# Designing a minibinder against ErpA

The target was ErpA, an iron-sulfur cluster insertion protein from Alphaproteobacteria.

Target sequence: MTTQDGIIVTQDAAVRIGQIMAAEHGDPGAGRLRIVVTGGGCSGFQYHFKVDEGPEEGDIEIIVDGAKVVIDDISLQYLNGSTLRFIQNLEGSYFTLDNPNATSSCGCGTSFAV

The binder was an 86-residue miniprotein.

Starting sequence: QPLYSNVMYEVDEDGNLYRVEFYIKDDPDKPNVILRDILYYKNGEFIPEVRRFIPRKKLDKYIKVIEEYPGDLDKMLEKFREVALQ

This is the structural model for those sequences.
Amino acid sequence: MTTQDGIIVTQDAAVRIGQIMAAEHGDPGAGRLRIVVTGGGCSGFQYHFKVDEGPEEGDIEIIVDGAKVVIDDISLQYLNGSTLRFIQNLEGSYFTLDNPNATSSCGCGTSFAV
Amino acid sequence: QPLYSNVMYEVDEDGNLYRVEFYIKDDPDKPNVILRDILYYKNGEFIPEVRRFIPRKKLDKYIKVIEEYPGDLDKMLEKFREVALQ
């Protein structure tokens, strides 16, 4: 049963967001990771992660263990149902979105098509 | 004091009880922006909080969605997304 609108934020992603915000603002709960979908990229759409100060009109904010993720209403149309993960392995450490509605992705990891 | 509040309950196929709270209040720092909090509960396990920052002019549309689809959270959420883009 799906009981959540927006994206699923994994515990590993929430922990990492808190670490970033502690470094950026001195408080792990003081900021937002913003996810934005833009047109372009090798697959027609791409997403970006950035540190943001606060929500604006039209945003949805998701709060997990004090970590805040914010997505505008248009970007949500493309990303609803995605899972935000933090990956740490021998090749690096990064956030990624696992979007069940995506039909392709670029080798760079930030582009997708629906 | 909220401008609107409502609570609904769902039970999944495994018998887990979900409590979904809706409330709508003014944003004290932005007089034309409606701050909305949604709290989700699952038999003692906290489900993530979701907040929607909506314009006041859409307040009645969101309330109508909540009241039109009681007990059907998936449909209600779908309609919220439609209202957001209107």
């Amino acid at each position: 049963m799906t009981t959540q609108d927006g994206i699923i934020v994994t515990q590993d992603a929430a922990v990492r967001i808190g670490q970033i915000m502690a470094a950026e603002h001195g408080d792990p709960g003081a900021g937002r990771l913003r996810i934005v979908v833009t047109g372009g990229g090798c697959s027609g759409f791409q997403y970006h992660f950035k540190v943001d100060e606060g929500p604006e009109e039209g945003d949805i904010e998701i709060i997990v263990d004090g970590a805040k993720v914010v997505i505008d209403d248009i970007s949500l149309q493309y990303l609803n149902g995605s899972t935000l993960r933090f990956i740490q392995n021998l090749e690096g450490s990064y956030f990624t979105l696992d979007n069940p509605n995506a039909t392709s992705s670029c080798g760079c990891g930030t582009s997708f098509a629906v | 004091q909220p401008l609107y509040s409502n609570v609904m309950y769902e039970v999944d196929e495994d018998g887990n009880l979900y409590r979904v709270e809706f409330y709508i209040k003014d944003d004290p720092d932005k007089p034309n922006v409606i701050l909305r909090d949604i709290l989700y509960y699952k038999n003692g396990e906290f489900i993530p909080e979701v907040r929607r920052f909506i314009p006041r002019k859409k307040l009645d549309k969101y309330i109508k969605v909540i009241e039109e689809y009681p007990g059907d959270l998936d449909k209600m959420l779908e309609k919220f997304r439609e209202v957001a883009l209107q």

The site on ErpA comprised its N-terminal tail, an acidic loop leading into the strand from Gly58 to Val64, and a helical patch around Gln77. The binder's fourth strand paired with that strand, while its second helix faced the tail and patch. Binding was never measured; all structures and effects here were computed predictions.

Each candidate edited the working design, the best binder so far. Edited positions always belonged to the binder.

## The paired strand and second helix

The first candidate changed phenylalanine 53 to leucine. Phe53 had rested against ErpA's Pro55 and Asp59 and made backbone hydrogen bonds with Gly58 and Asp59. The candidate's affinity was estimated to be far below the working design's. No reliable binding geometry emerged, suggesting that leucine could not replace the ring's broad, flat surface.

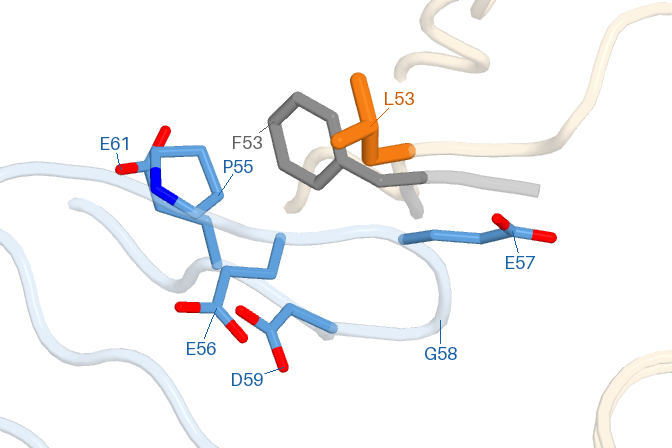
Phenylalanine 53 to leucine near ErpA's Pro55 and Asp59, with the old side chain gray, the new one orange and target residues blue. Dashes in these pictures mark polar contacts in a single prediction; the text follows the consensus of the predictions, so the two can differ.

Next came arginine 81 to tyrosine with alanine 84 to isoleucine. Arg81 had formed a salt bridge with ErpA's Asp5 and touched Asn80, while Ala84 had grazed Asp73. In the model, this candidate seemed to bind much less strongly. Its placement was uncertain, and either the lost charge or the added bulk could have been responsible.

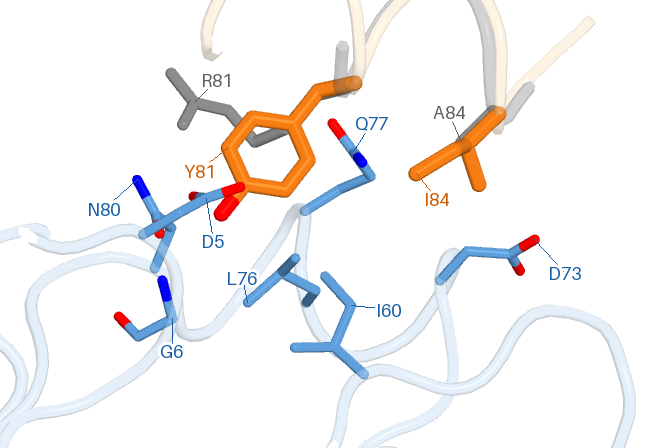
Arginine 81 to tyrosine and alanine 84 to isoleucine, laid onto the earlier pose near ErpA's Asp5, Asp73 and Asn80.

Another candidate combined arginine 51 to lysine with leucine 85 to phenylalanine. Arg51 had paired its backbone with ErpA's Glu61 and lain against Ile63; Leu85 had touched Gln77. These edits were predicted to compromise binding. Lys51 preserved those contacts and Phe85 added ErpA's Asp73, but the binder's Leu73 and Arg81 lost touch with the target's Thr3 and Asn80, respectively. The larger ring may have nudged the helix, though neither edit was isolated.

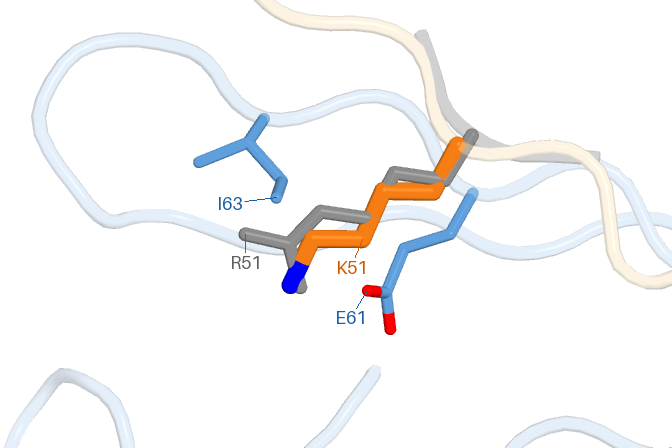
Arginine 51 to lysine beside ErpA's Glu61 and Ile63.

## The sheet facing the loop and tail

Valine 33 to glutamine altered a residue that had only brushed ErpA's Glu57. The computed effect on binding was positive, and this candidate became the working design. Gln33 still made little contact. Elsewhere, the binder's Arg36 gained a salt bridge with ErpA's Asp5 and its Glu10 hydrogen-bonded to Thr2, while its Lys30 let go of the acidic loop. A polar residue may have suited these charged surroundings, but its own contacts did not explain the gain.

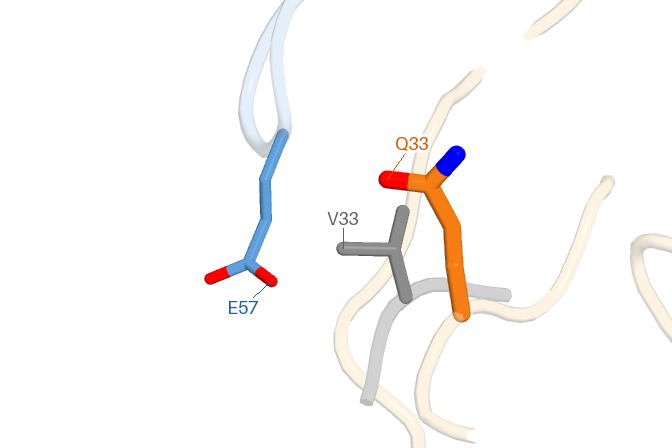
Valine 33 to glutamine near ErpA's Glu57.

The following candidate joined tyrosine 18 to tryptophan with lysine 42 to arginine. Tyr18 had by then lain against ErpA's Met1, and Lys42 had no lasting target contact. The candidate won on predicted affinity, and both edits were carried forward. Trp18 still met Met1, and Arg42 stayed clear of the target. The benefit may have been indirect: the binder's Arg51 gained a salt bridge with ErpA's Glu61, and its Tyr40 a hydrogen bond to the backbone of Thr3.

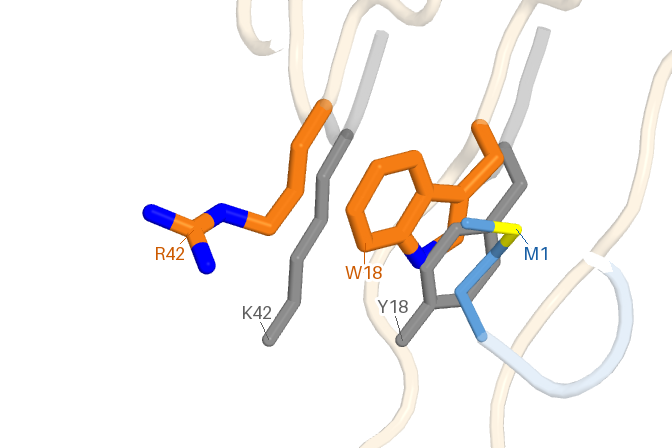
Tyrosine 18 to tryptophan and lysine 42 to arginine, with ErpA's Met1.

## Along the strand pair and its flanks

Proline 48 to alanine was tried with phenylalanine 53 to tyrosine. Pro48 had touched ErpA's Gln4, and Phe53 had covered Pro55, Asp59 and Glu61. Affinity was estimated to be higher, so both edits entered the working design. Tyr53 kept the ring's contacts and added a hydrogen bond to ErpA's Glu61. Ala48 made only glancing contacts, while the binder's Val50 reached the target's Gln4. Either edit could have helped.

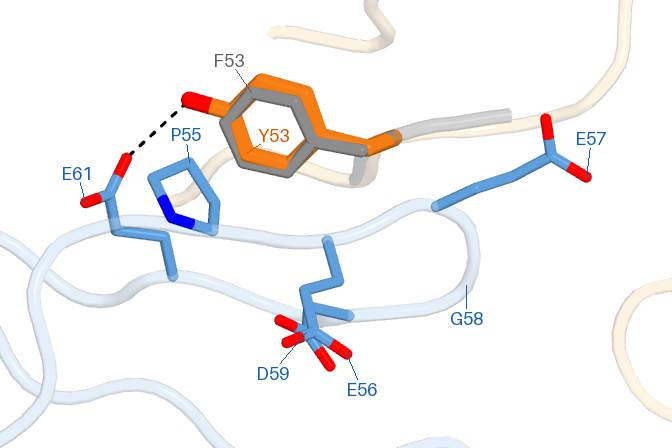
Phenylalanine 53 to tyrosine among ErpA's Pro55, Asp59 and Glu61.

Arginine 81 to tyrosine was then tested alone. Arg81 had still bridged to ErpA's Asp5 and touched Asn80. The modelled candidate appeared to bind less strongly than the working design. Tyr81 leaned on the target's Leu76 instead, and the binder's Tyr40 and Val50 also lost contact with Asp5. A neutral ring apparently could not replace a positive charge holding the tail's aspartate.

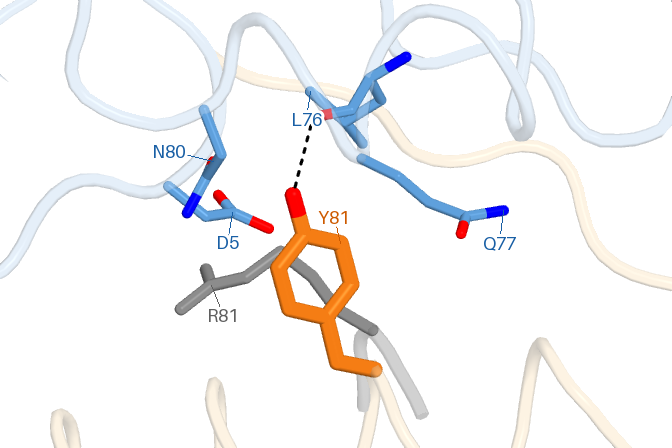
Arginine 81 to tyrosine near ErpA's Asp5, Leu76 and Asn80.

Valine 20 to leucine enlarged a residue that had skimmed ErpA's Met1. The prediction left binding essentially untouched, and the edit was not kept. Leu20 merely skimmed the target's Thr2 instead, probably too peripheral a contact to matter.

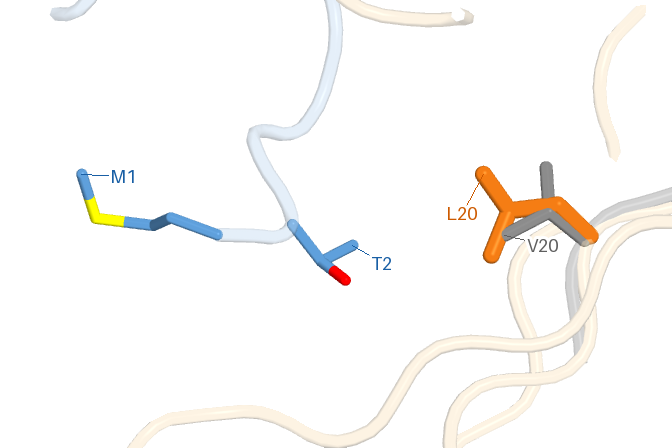
Valine 20 to leucine near ErpA's Met1 and Thr2.

The next candidate changed proline 55 to methionine. The binder's Pro55 had sat against ErpA's Glu57. The computed effect was strongly negative. The binder shifted on the target, Met55 only grazed Glu57, Gly58 and Asp73, and the binder's Arg36 lost its salt bridge to ErpA's Asp5. Proline restricts the backbone, and that rigidity may have held this part of the strand in place.

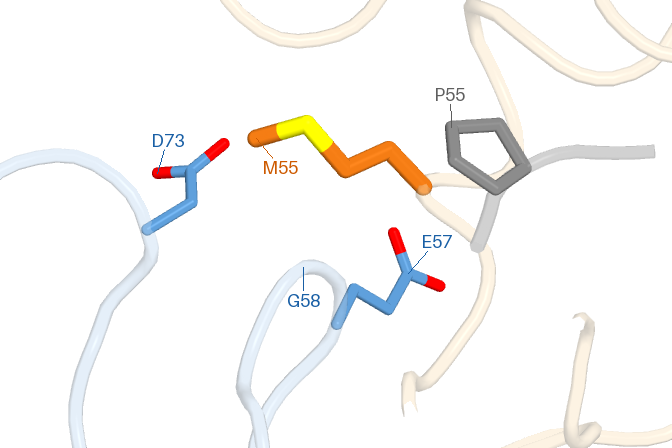
Proline 55 to methionine near ErpA's Glu57, Gly58 and Asp73.

## Contacts with the tail and the acidic edge

Glutamate 10 to leucine was paired with arginine 51 to lysine. Glu10 had touched ErpA's Met1, and Arg51 had held its salt bridge to Glu61. This candidate lost heavily on predicted affinity. Leu10 made no consistent contact, and Lys51 kept the backbone pairing without the salt bridge. The binder's Val50, Arg52 and Tyr53 also lost contacts, suggesting a loosened strand, though the two edits could not be separated.

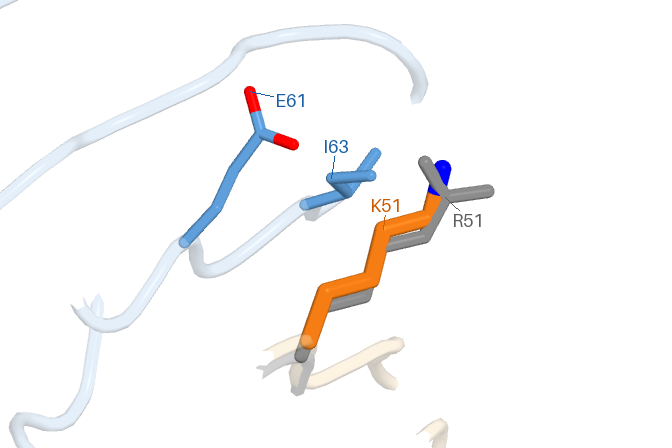
Arginine 51 to lysine alongside ErpA's Glu61 and Ile63.

Tyrosine 40 to phenylalanine came with leucine 85 to phenylalanine. Tyr40 had contacted ErpA's Met1 and Gln4 and hydrogen-bonded to the backbone of Asp5; Leu85 had touched Asp73 and Gln77. Estimated affinity was far lower. Phe40, lacking the hydroxyl, retained only Met1, and Phe85 only Gln77. The missing hydrogen bond plausibly loosened the tail, but Phe85 had appeared in an earlier unfavorable pair too and may have contributed.

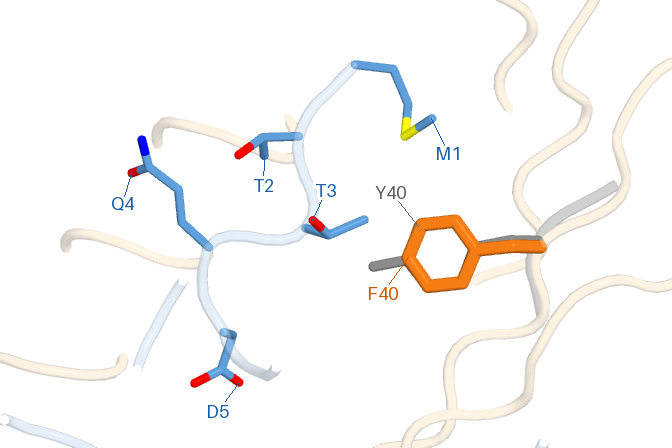
Tyrosine 40 to phenylalanine beside ErpA's tail, Met1 through Asp5.

Proline 55 to histidine again replaced the binder residue resting on ErpA's Glu57. The candidate seemed, by prediction, to bind far more weakly. It found no dependable position on the target. As with methionine, losing proline's backbone constraint was a plausible cause.

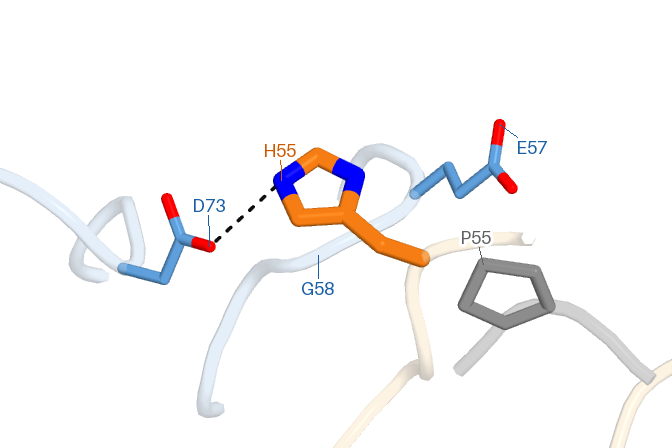
Proline 55 to histidine near ErpA's Glu57, Gly58 and Asp73.

Aspartate 29 to glutamate accompanied arginine 51 to lysine. Asp29 had no persistent target contact, whereas Arg51 had engaged ErpA's Glu61 and Ile63. Binding was expected to suffer. Glu29 remained off the interface, and Lys51 again dropped the salt bridge. This pointed toward position 51, where arginine's longer reach and broader charged group may have fitted better, although lysine was never tested alone.

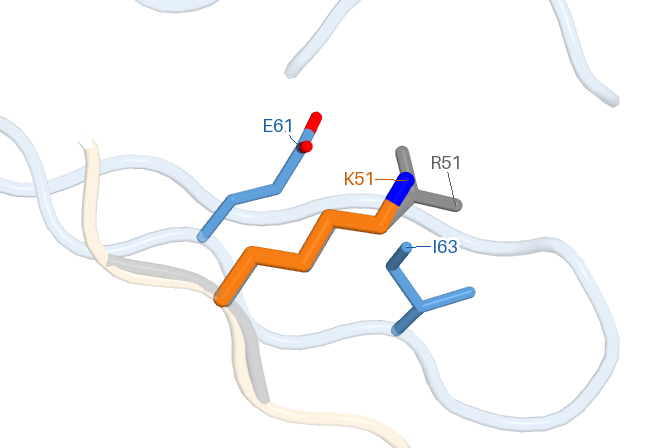
Arginine 51 to lysine, with ErpA's Glu61 and Ile63.

## A binder loop, the sheet and the helix

Glycine 71 to asparagine changed a loop residue that had not engaged the target. The predicted effect was neutral, and the working design stayed as it was. Asn71 made no lasting contact either, so the loop apparently tolerated a side chain without gaining from it.

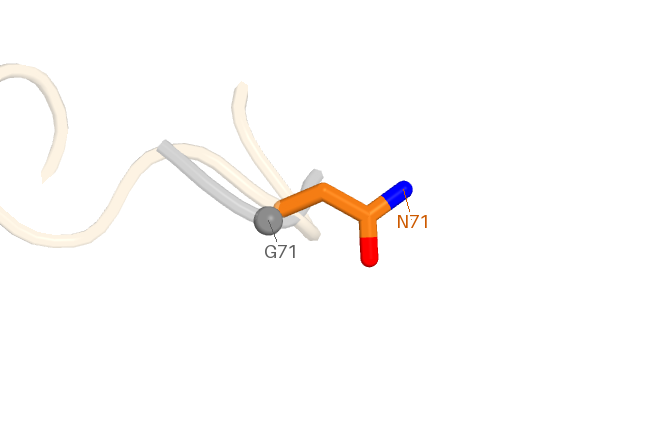
Glycine 71 to asparagine, with no target residue close enough to draw.

Tryptophan 18 to tyrosine and tyrosine 53 to phenylalanine restored two starting residues. Trp18 had by now only brushed ErpA's Met1, while Tyr53 had hydrogen-bonded to Glu61. The candidate roughly tied on predicted affinity and was not adopted. Tyr18 touched the target's Thr2, Phe53 kept everything but the bond to Glu61, and the binder's Arg52 regained a salt bridge with ErpA's Asp5. Unless these changes offset each other, the ring at 53 mattered more than its hydroxyl.

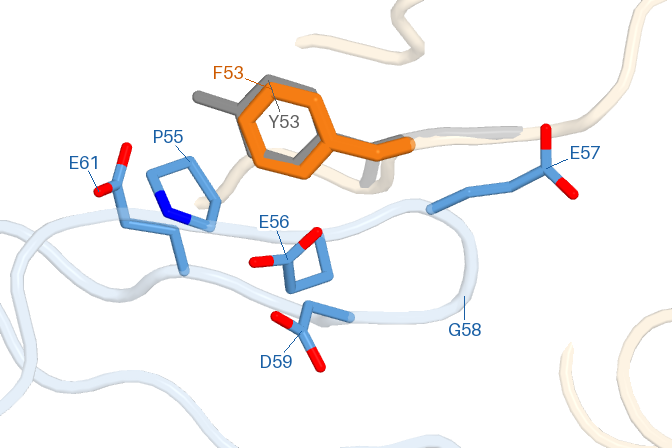
Tyrosine 53 to phenylalanine among ErpA's Pro55, Asp59 and Glu61.

Proline 55 to glycine was combined with arginine 81 to histidine. The proline had contacted ErpA's Glu57, and the arginine Asp5 and Asn80. Affinity was estimated to be much lower. Gly55 scarcely reached Glu57, and His81, shorter and mostly uncharged, lost steady contact with the target. Both positions had resisted single edits, so both probably contributed.

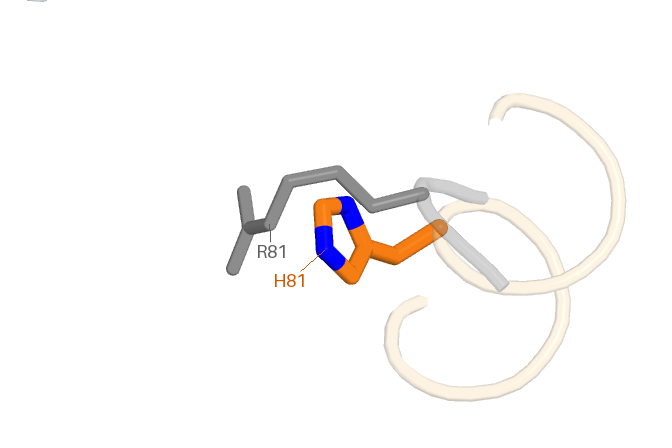
Arginine 81 to histidine, with the old binder laid onto the new pose and no target residue close enough to draw.

## The whole interface

The best design carried valine 33 to glutamine, tyrosine 18 to tryptophan, lysine 42 to arginine, proline 48 to alanine and phenylalanine 53 to tyrosine. Its interface was confidently modelled, and its predicted binding was far better than the starting design's.

Final sequence: QPLYSNVMYEVDEDGNLWRVEFYIKDDPDKPNQILRDILYYRNGEFIAEVRRYIPRKKLDKYIKVIEEYPGDLDKMLEKFREVALQ

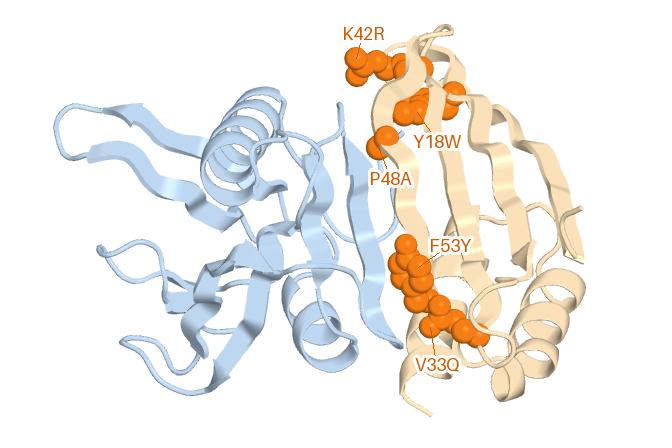
The final complex, with ErpA pale blue, the binder pale orange and side chains that differ from the start as orange spheres.

The predictions favored a binder strand paired with ErpA's Gly58 to Ile63 through the backbones of positions 49, 51 and 53, with Val50 packed against the target's Gln4, Asp5, Ile60 and Ile62. That strand did best with arginine at 51 facing ErpA's Glu61, an aromatic ring at 53 and proline at 55. Around the target's Asp5, the favored arrangement combined positive charges from the binder's Arg36 and Arg81 with a hydrogen bond from its Tyr40, while its Leu85 covered the helical patch.

The clearest edits to avoid were leucine at 53 and replacements of the binder's Pro55 or Arg81. Lysine at 51, leucine at 10, isoleucine at 84 and phenylalanine at 40 or 85 were also disfavored, though only in paired edits. At the margins, the predictions favored glutamine over valine at 33 and were largely indifferent to the edits tried at 20 and 71.